# Designing a nanobody against a putative quinol monooxygenase

The target is a putative quinol monooxygenase from Vibrio: MSEKTLTCVAVFAAREGKAQQLKEILDNLVIHTRKEPGCLSYEVFTSTENNQRFLVNELYKSKADFEYHSNTPYLKALQRELPKLAEEADIRTY

The starting nanobody, numbered sequentially along its chain: QVQLVESGGGLVQAEGSLRLSCLVSGDVDSTASMGWYRQAPGKQREFVARIYIDDFTFYADSVRGRFTISKDNSKKTLYLQMGSLQPEDTAVYYCRLYSRPDYWGQGTQVTVSS

This is the structural model for those sequences.
Amino acid sequence: MSEKTLTCVAVFAAREGKAQQLKEILDNLVIHTRKEPGCLSYEVFTSTENNQRFLVNELYKSKADFEYHSNTPYLKALQRELPKLAEEADIRTY
Amino acid sequence: QVQLVESGGGLVQAEGSLRLSCLVSGDVDSTASMGWYRQAPGKQREFVARIYIDDFTFYADSVRGRFTISKDNSKKTLYLQMGSLQPEDTAVYYCRLYSRPDYWGQGTQVTVSS
Repeated sequence: MSEKTLTCVAVFAAREGKAQQLKEILDNLVIHTRKEPGCLSYEVFTSTENNQRFLVNELYKSKADFEYHSNTPYLKALQRELPKLAEEADIRTY
Repeated sequence: QVQLVESGGGLVQAEGSLRLSCLVSGDVDSTASMGWYRQAPGKQREFVARIYIDDFTFYADSVRGRFTISKDNSKKTLYLQMGSLQPEDTAVYYCRLYSRPDYWGQGTQVTVSS
């Protein structure tokens, strides 16, 4: 049974003084998300031109696997903290 | 082809409320998120709120706590409930579908009088 993979690219701009805290939460997400059976890759990047900006590149086996990720407690935890840590959030799927 | 049509704008007194709607028609990517932007006269279009497929929401600081974005997938409609409106909220409000390509509505005017 063939399923279409799903790419997710998330870009976050940390609030002044919050970059380290945001990075630590994103690093924790890497650890948990890579254990998901449907996660093919999950990697965090910091912009070389702006250390307040992070990109997360994510690949899932299917849309259903992305939906599984979307309901995990560790992603929900990030979502609760984002308004305090980030002034911008742009999450796109492909 | 995809179309977005906003409605619900109007004139309202300060501290009042309005609910904007954005009806989506056409073949839409089920993973696409949607959002609201606004543009006041002489200003650049600015982000207001966004809702994702998993119902995660994110708001501009200027509206956080006063506006609520929501959606009804069965009606293909995006909503913006605007409360505690102030004169600085006066703008044309646009809905956006974050797809490939992005789609924008025509806008609906919201005017908040003091």

Every structure and binding outcome here comes from a computed prediction, not from measurement.

## 1. S33I+F56Y

Does the S33I+F56Y variant hold the target more tightly? Seemingly not; its predicted grip loosens greatly. In the starting binder, S33 in CDR1 grazes target I91, while F56 in CDR2 rests against target Q79, L82 and I91. The variant has no reliable pose, so crowding near target I91 is only a possible cause.

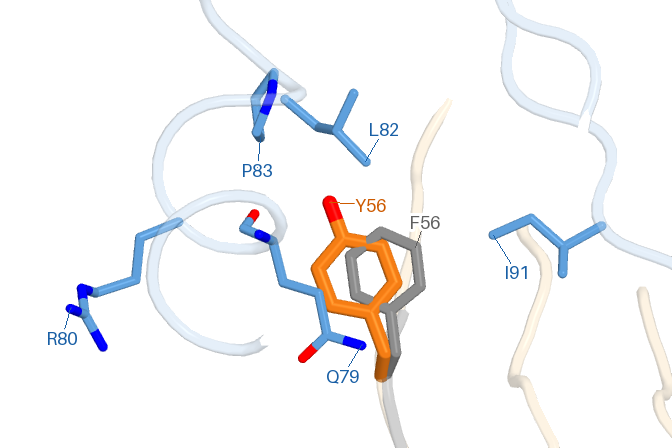
F56Y near target Q79, L82 and I91, with the old side chain gray, the new one orange and target residues blue. These views use one predicted model apiece and draw its polar contacts as dashes; the text counts only contacts that most of the models share.

## 2. S33N+D54G

Would S33N+D54G be expected to raise or lower binding? Lower it, most likely by a lot. Binder D54 lies against target S70 and hydrogen-bonds to target Q79, and glycine has no side chain to offer there. Asparagine also adds bulk beside target I91. The variant cannot be placed with confidence, and either mutation could be responsible.

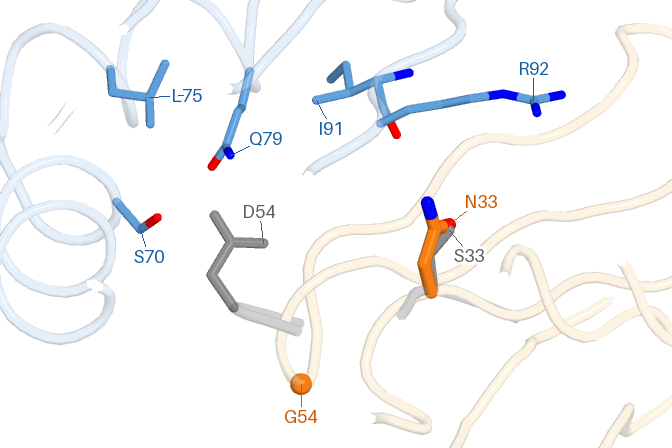
D54G and S33N near target S70, Q79 and I91.

## 3. T31R+Y52T

Would T31R+Y52T disrupt binding? Yes, predicted binding weakens. Binder T31 touches target K63 and hydrogen-bonds to target T93, whereas the longer arginine meets target E67 instead. Binder T52 still touches target I91 but lacks tyrosine's hydrogen bond to its backbone. Binder R50 also loses its salt bridge to target D90, and new contacts elsewhere apparently do not compensate.

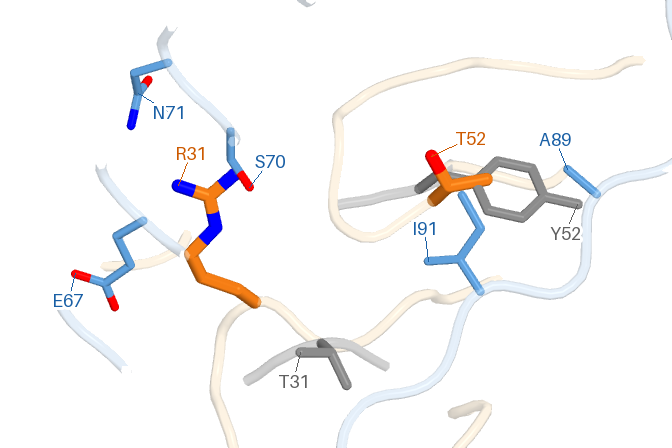
T31R and Y52T near target E67, A89 and I91.

## 4. R50N+R96K

If I introduce R50N+R96K, does binding go down? No, it is predicted to go up, and this becomes the working design. Binder R50 forms a salt bridge with target D90 but sits near the positive target R92. Neutral N50 gives up the bridge and hydrogen-bonds to the target backbone at A89 instead of I91. Reduced repulsion may explain the gain, although binder K96 remains near target R92 and neither mutation is tested alone.

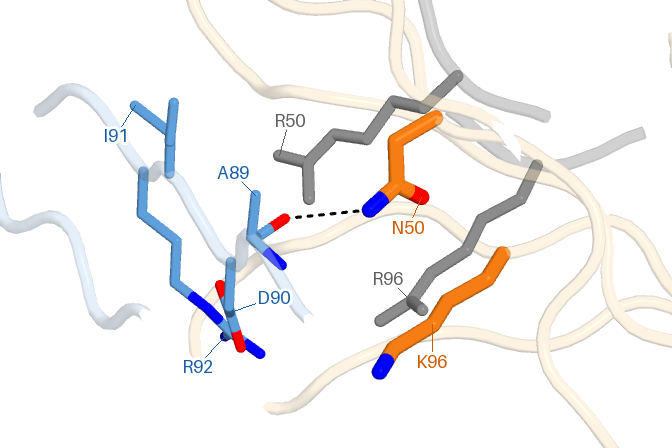
R50N and R96K near target A89, D90 and R92.

## 5. T31D+N50R+Y52F

If T31D+N50R+Y52F were built, would it beat the working design? Probably not; it is predicted to fall far short. Binder T31 hydrogen-bonds to target T93, and binder N50 and Y52 to the backbone of target A89. No dependable pose emerges. Returning a positive charge near target R92 and removing tyrosine's hydroxyl are plausible costs, though the aspartate may also matter.

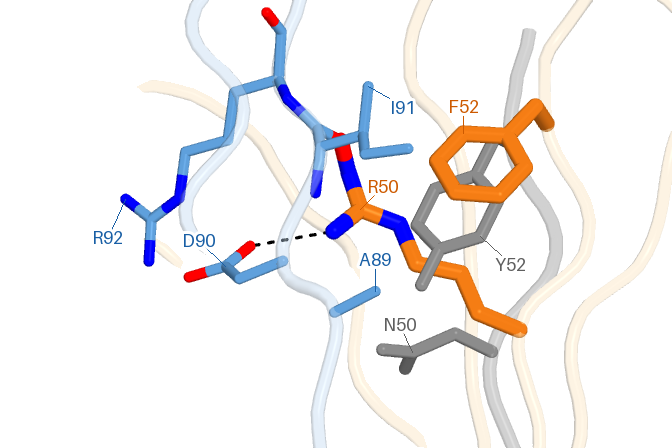
N50R and Y52F near target A89, I91 and R92.

## 6. Y98T+S99A

Is Y98T+S99A worth making? Probably, yes. A gain in binding is predicted, and both mutations are carried forward. In CDR3, Y98 leans on target D90 and R92, while the smaller threonine touches only R92. Binder A99 loses serine's backbone hydrogen bond to target R92. These losses do not explain the gain, though binder T31 now nestles against target T93 and Y94.

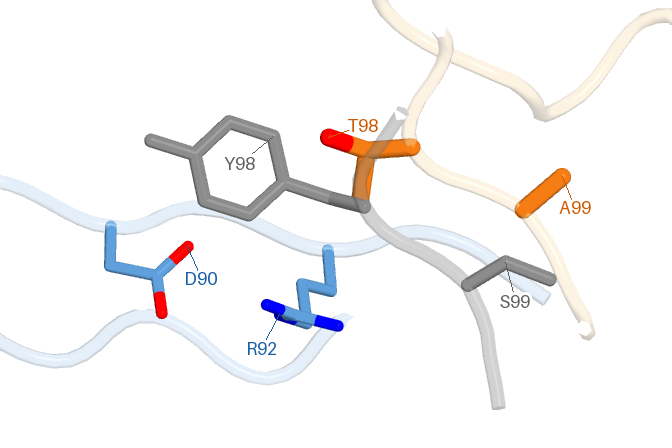
Y98T and S99A near target D90 and R92.

## 7. I53P+D54N+A99S

Does I53P+D54N+A99S tighten the binder's hold? Seemingly yes; predicted binding improves, making this the working design. Proline gives up isoleucine's contacts with target F66 and T93. Binder N54 keeps its contacts with target S70 and Q79 and adds a hydrogen bond to the S70 backbone, perhaps because an amide can donate where aspartate cannot. Binder S99 regains its backbone bond to target R92, and binder D29 forms a salt bridge with target K63. No single mutation can take the credit.

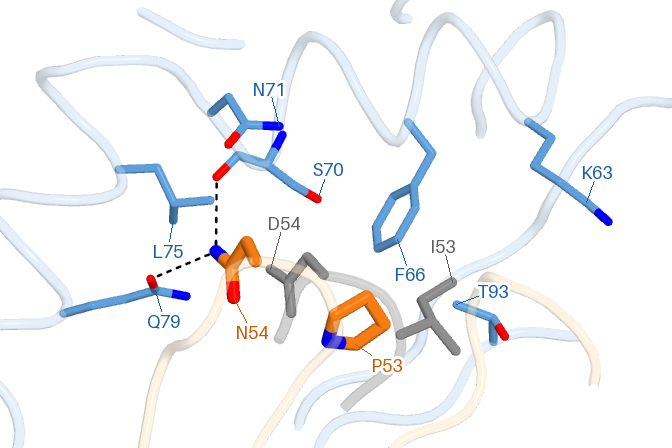
D54N and I53P near target F66, S70, Q79 and T93.

## 8. Y52K+F56L

Relative to the working design, should Y52K+F56L raise or lower binding? Lower it sharply, by prediction. Binder position 52 shifts from target I91 to A89, and L56 touches target P83 instead of Q79, L82 and I91. CDR1 also loses contacts with target K63 and F66, suggesting that the aromatic pair helps seat the whole binder.

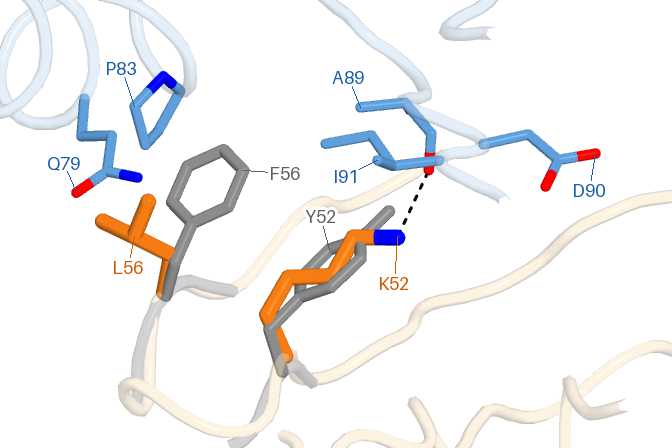
Y52K and F56L near target P83, A89 and I91.

## 9. Y52F+N54G+P101R

Would Y52F+N54G+P101R disrupt binding? Yes, modelled binding declines. Binder F52 lies along target A89, D90 and I91 but loses the hydrogen bond to the I91 backbone. Binder G54 trades target S70 and Q79 for a backbone bond to target K76, while binder R101 only brushes target R92. The lost polar contacts may outweigh those gained in CDR1.

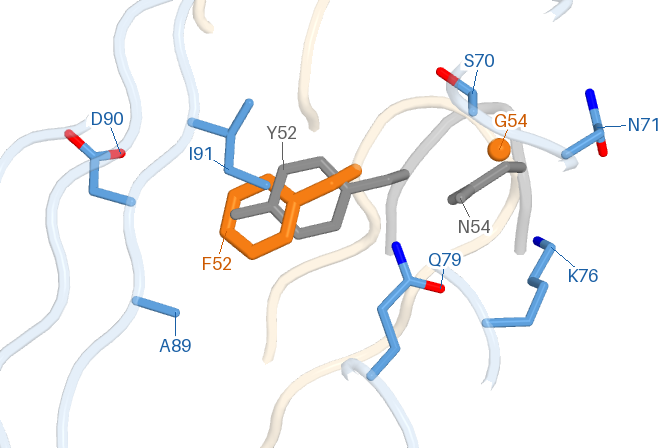
Y52F and N54G near target S70, K76, Q79 and I91.

## 10. Y52V+F56A

If I introduce Y52V+F56A, does binding go down? Yes, a steep drop is predicted. Binder V52 still touches target I91 but makes no hydrogen bond to it, and binder A56 scarcely reaches target Q79. The small side chains probably leave the hydrophobic surface of target L82 and I91 poorly covered.

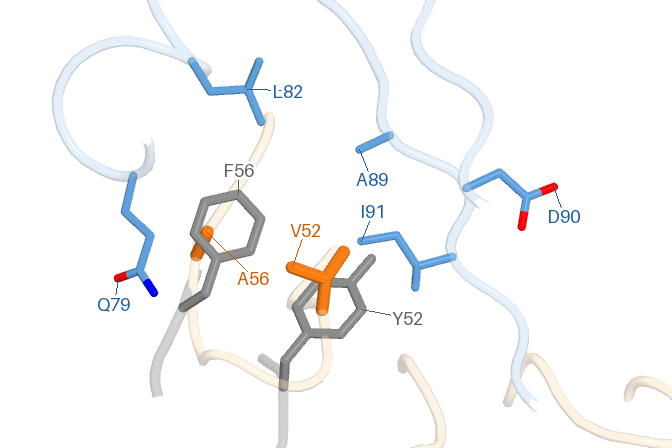
Y52V and F56A near target Q79, L82 and I91.

## 11. N54H+F56D

Would an N54H+F56D variant outdo the working design? Probably not; its computed binding is far weaker, with no trustworthy pose. Aspartate would put a charge where binder F56 meets the nonpolar target L82 and I91. Histidine may also fail to reproduce asparagine's hydrogen bonds to target S70 and Q79.

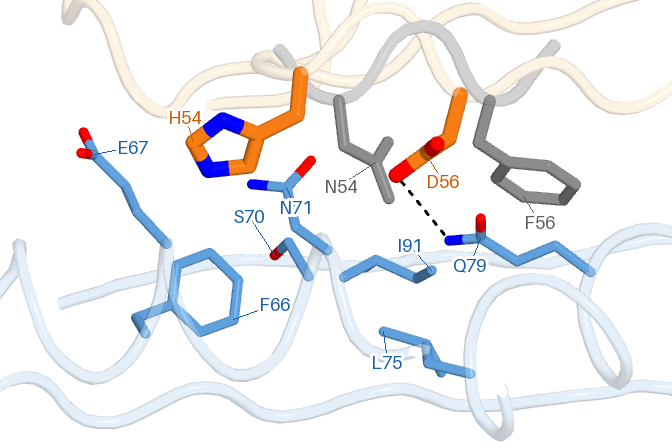
N54H and F56D near target S70, Q79 and I91.

## 12. R100K+D102Y

Is R100K+D102Y worth trying? Probably not; binding is predicted to fall heavily. Binder R100 hydrogen-bonds to the backbone of target T93 and rests on target Y94, while binder D102 forms a salt bridge with target R92. Tyrosine cannot keep that charge pair, and lysine lacks arginine's flat end group. Either could matter, but the variant's pose is uncertain.

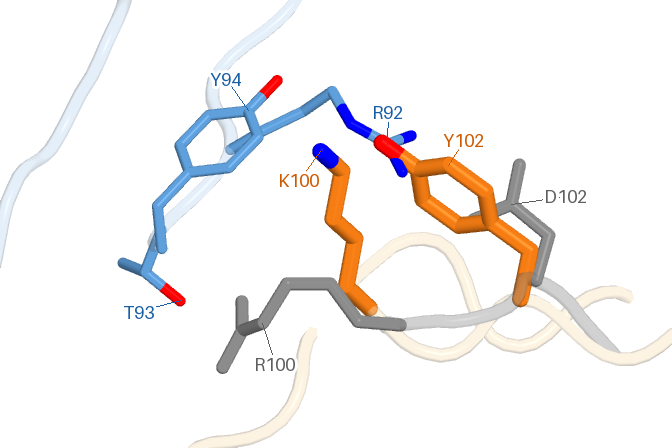
R100K and D102Y near target R92, T93 and Y94.

## 13. D29E+Y52L

Does D29E+Y52L grip the target more firmly? Seemingly not; the modelled hold is much looser. Despite keeping its charge, binder E29 loses the salt bridge to target K63. Binder L52 touches target I91 without hydrogen-bonding to it, and binder F56 loses contact with that residue. Matching charge or hydrophobicity seems insufficient without matching shape.

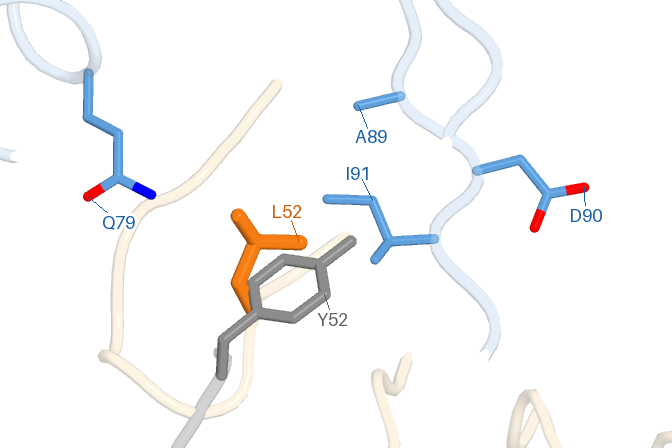
Y52L near target Q79, A89, D90 and I91.

## 14. T31Q+F56T

Would T31Q+F56T be expected to raise or lower binding? Lower it substantially, most likely. Binder T31 fits against target K63, F66 and T93 and hydrogen-bonds to the last, whereas glutamine finds no lasting contact. Binder T56 merely skims target Q79 and P83. Binder D29 and N54 lose contacts too, so both CDR1 and CDR2 appear to loosen.

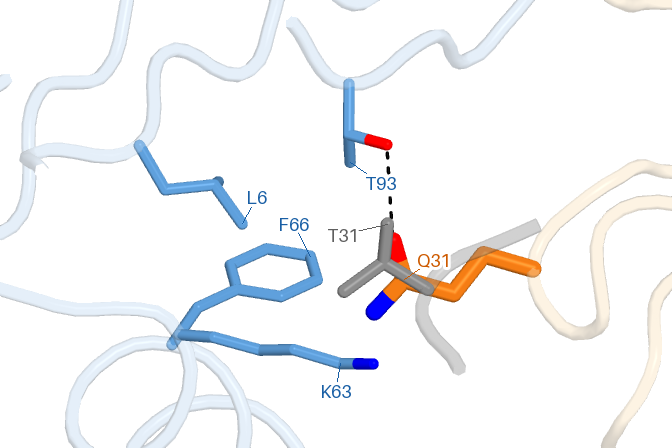
T31Q near target L6, K63, F66 and T93.

## 15. T31K+S33K+D102L

Would T31K+S33K+D102L disrupt binding? Yes, severely, according to the prediction. With no convincing pose, the causes can only be inferred. Binder K31 would bring a positive charge toward target K63, binder K33 could crowd target I91, and leucine removes the salt bridge from binder D102 to target R92.

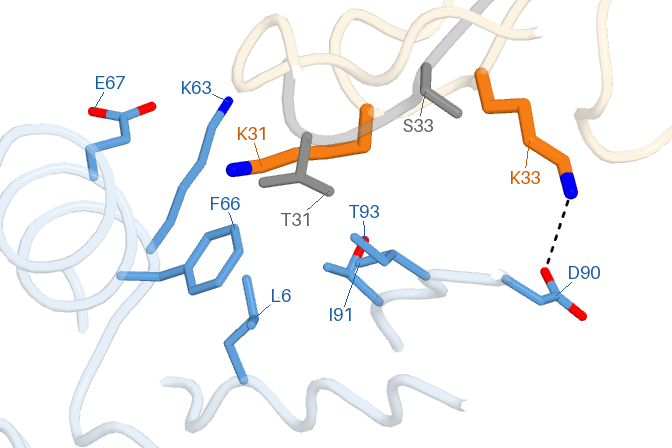
T31K and S33K near target K63, F66, I91 and T93.

## 16. F56L+F58S

If I make F56L+F58S, does binding go down? Yes, it is expected to plunge. Binder F56 covers target Q79, L82 and I91, while binder F58 lies along target E87, E88 and A89. Removing both rings probably sacrifices much of this packing, although no reliable pose shows where the replacements sit.

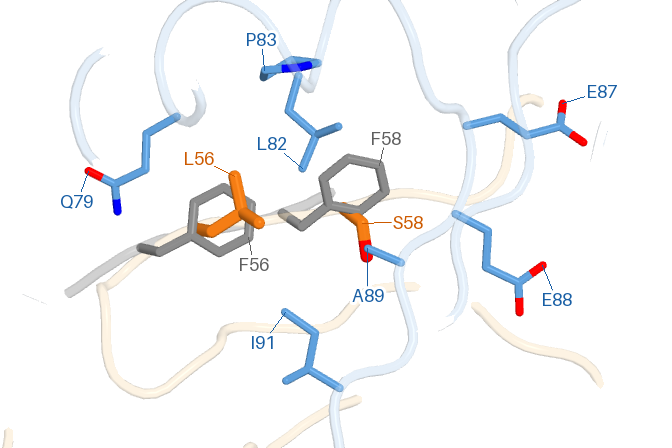
F56L and F58S near target L82, E87, E88 and I91.

## 17. Y52D+F58L

Assuming Y52D+F58L were built, would it beat the working design? Probably not; predicted binding falls far behind. The binder adopts a different pose. Its D52 leaves target I91 for R92 and T93, hydrogen-bonding to T93, while its L58 moves from target E87, E88 and A89 to Q79 and I91. These contacts appear to be a poor substitute for the aromatic packing.

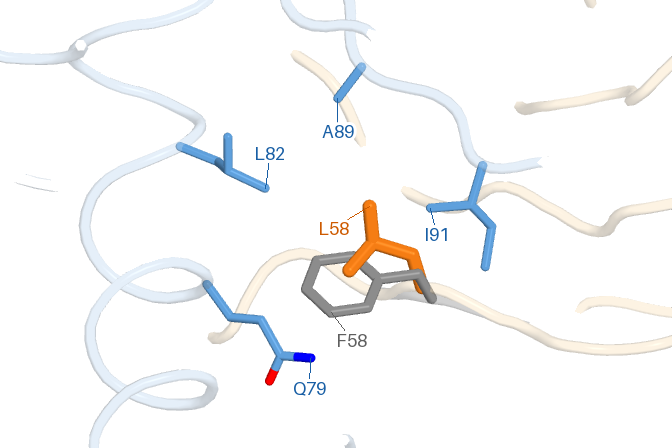
F58L near target Q79, L82, A89 and I91.

## 18. N54G+T98Y

Is N54G+T98Y worth adding? Probably not; binding is predicted to fall. Binder G54 again exchanges target S70 and Q79 for a backbone bond to target K76. Binder Y98 touches target R92 as threonine does, and binder Y52 shifts its hydrogen bond from target I91 to A89. Every variant with glycine at 54 fares worse, which points to that mutation without isolating it.

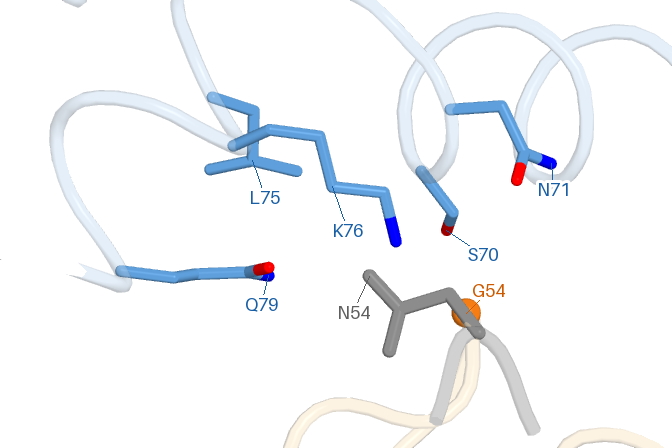
N54G near target S70, K76 and Q79.

## What this target wants from a binder

The best design is variant 7, which carries R50N+I53P+D54N+R96K+Y98T relative to the start. It is predicted to bind far better than the starting nanobody, and its interface is modelled with confidence.

Its sequence: QVQLVESGGGLVQAEGSLRLSCLVSGDVDSTASMGWYRQAPGKQREFVANIYPNDFTFYADSVRGRFTISKDNSKKTLYLQMGSLQPEDTAVYYCKLTSRPDYWGQGTQVTVSS

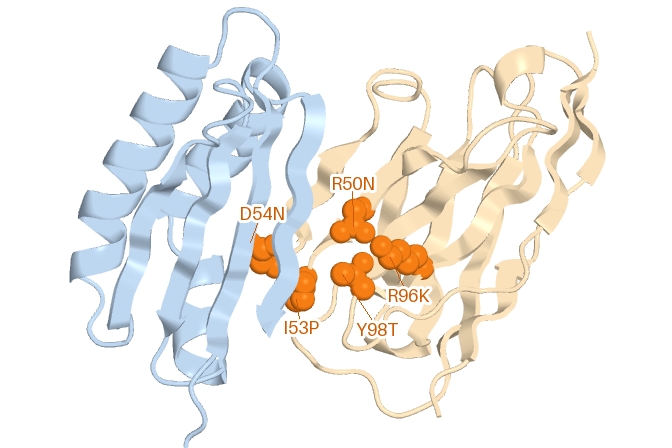
The final complex, with the target pale blue, the binder pale orange and side chains that differ from the start as orange spheres.

The predictions favor a binder that covers the target strand from E87 to Y94 and the helical surface beside it. Because mutations always come in groups, the preferences at individual positions are inferences.

The core is aromatic and lies in CDR2. Binder Y52 supplies a ring and a hydrogen bond at target I91, binder F56 covers target Q79, L82 and I91, and binder F58 lies over target E87 to A89. Every variant that alters one of these has weaker predicted binding, even when the replacement is another aromatic.

Around that core, the predictions favor compact polar side chains: T31 against target K63, F66 and T93, N54 bonding to target S70 and Q79, and T98 beside target R92. They also favor a small serine at binder position 33 and a neutral asparagine at 50. Binder D29, D61 and D102 pair with target K63, R15 and R92 respectively, while binder R100 holds target T93 and Y94.

The predictions argue against shrinking or charging the aromatic core, enlarging binder positions 31 or 33, putting glycine at 54, giving up the aspartate salt bridges, or adding positive charge near target K63 and R92.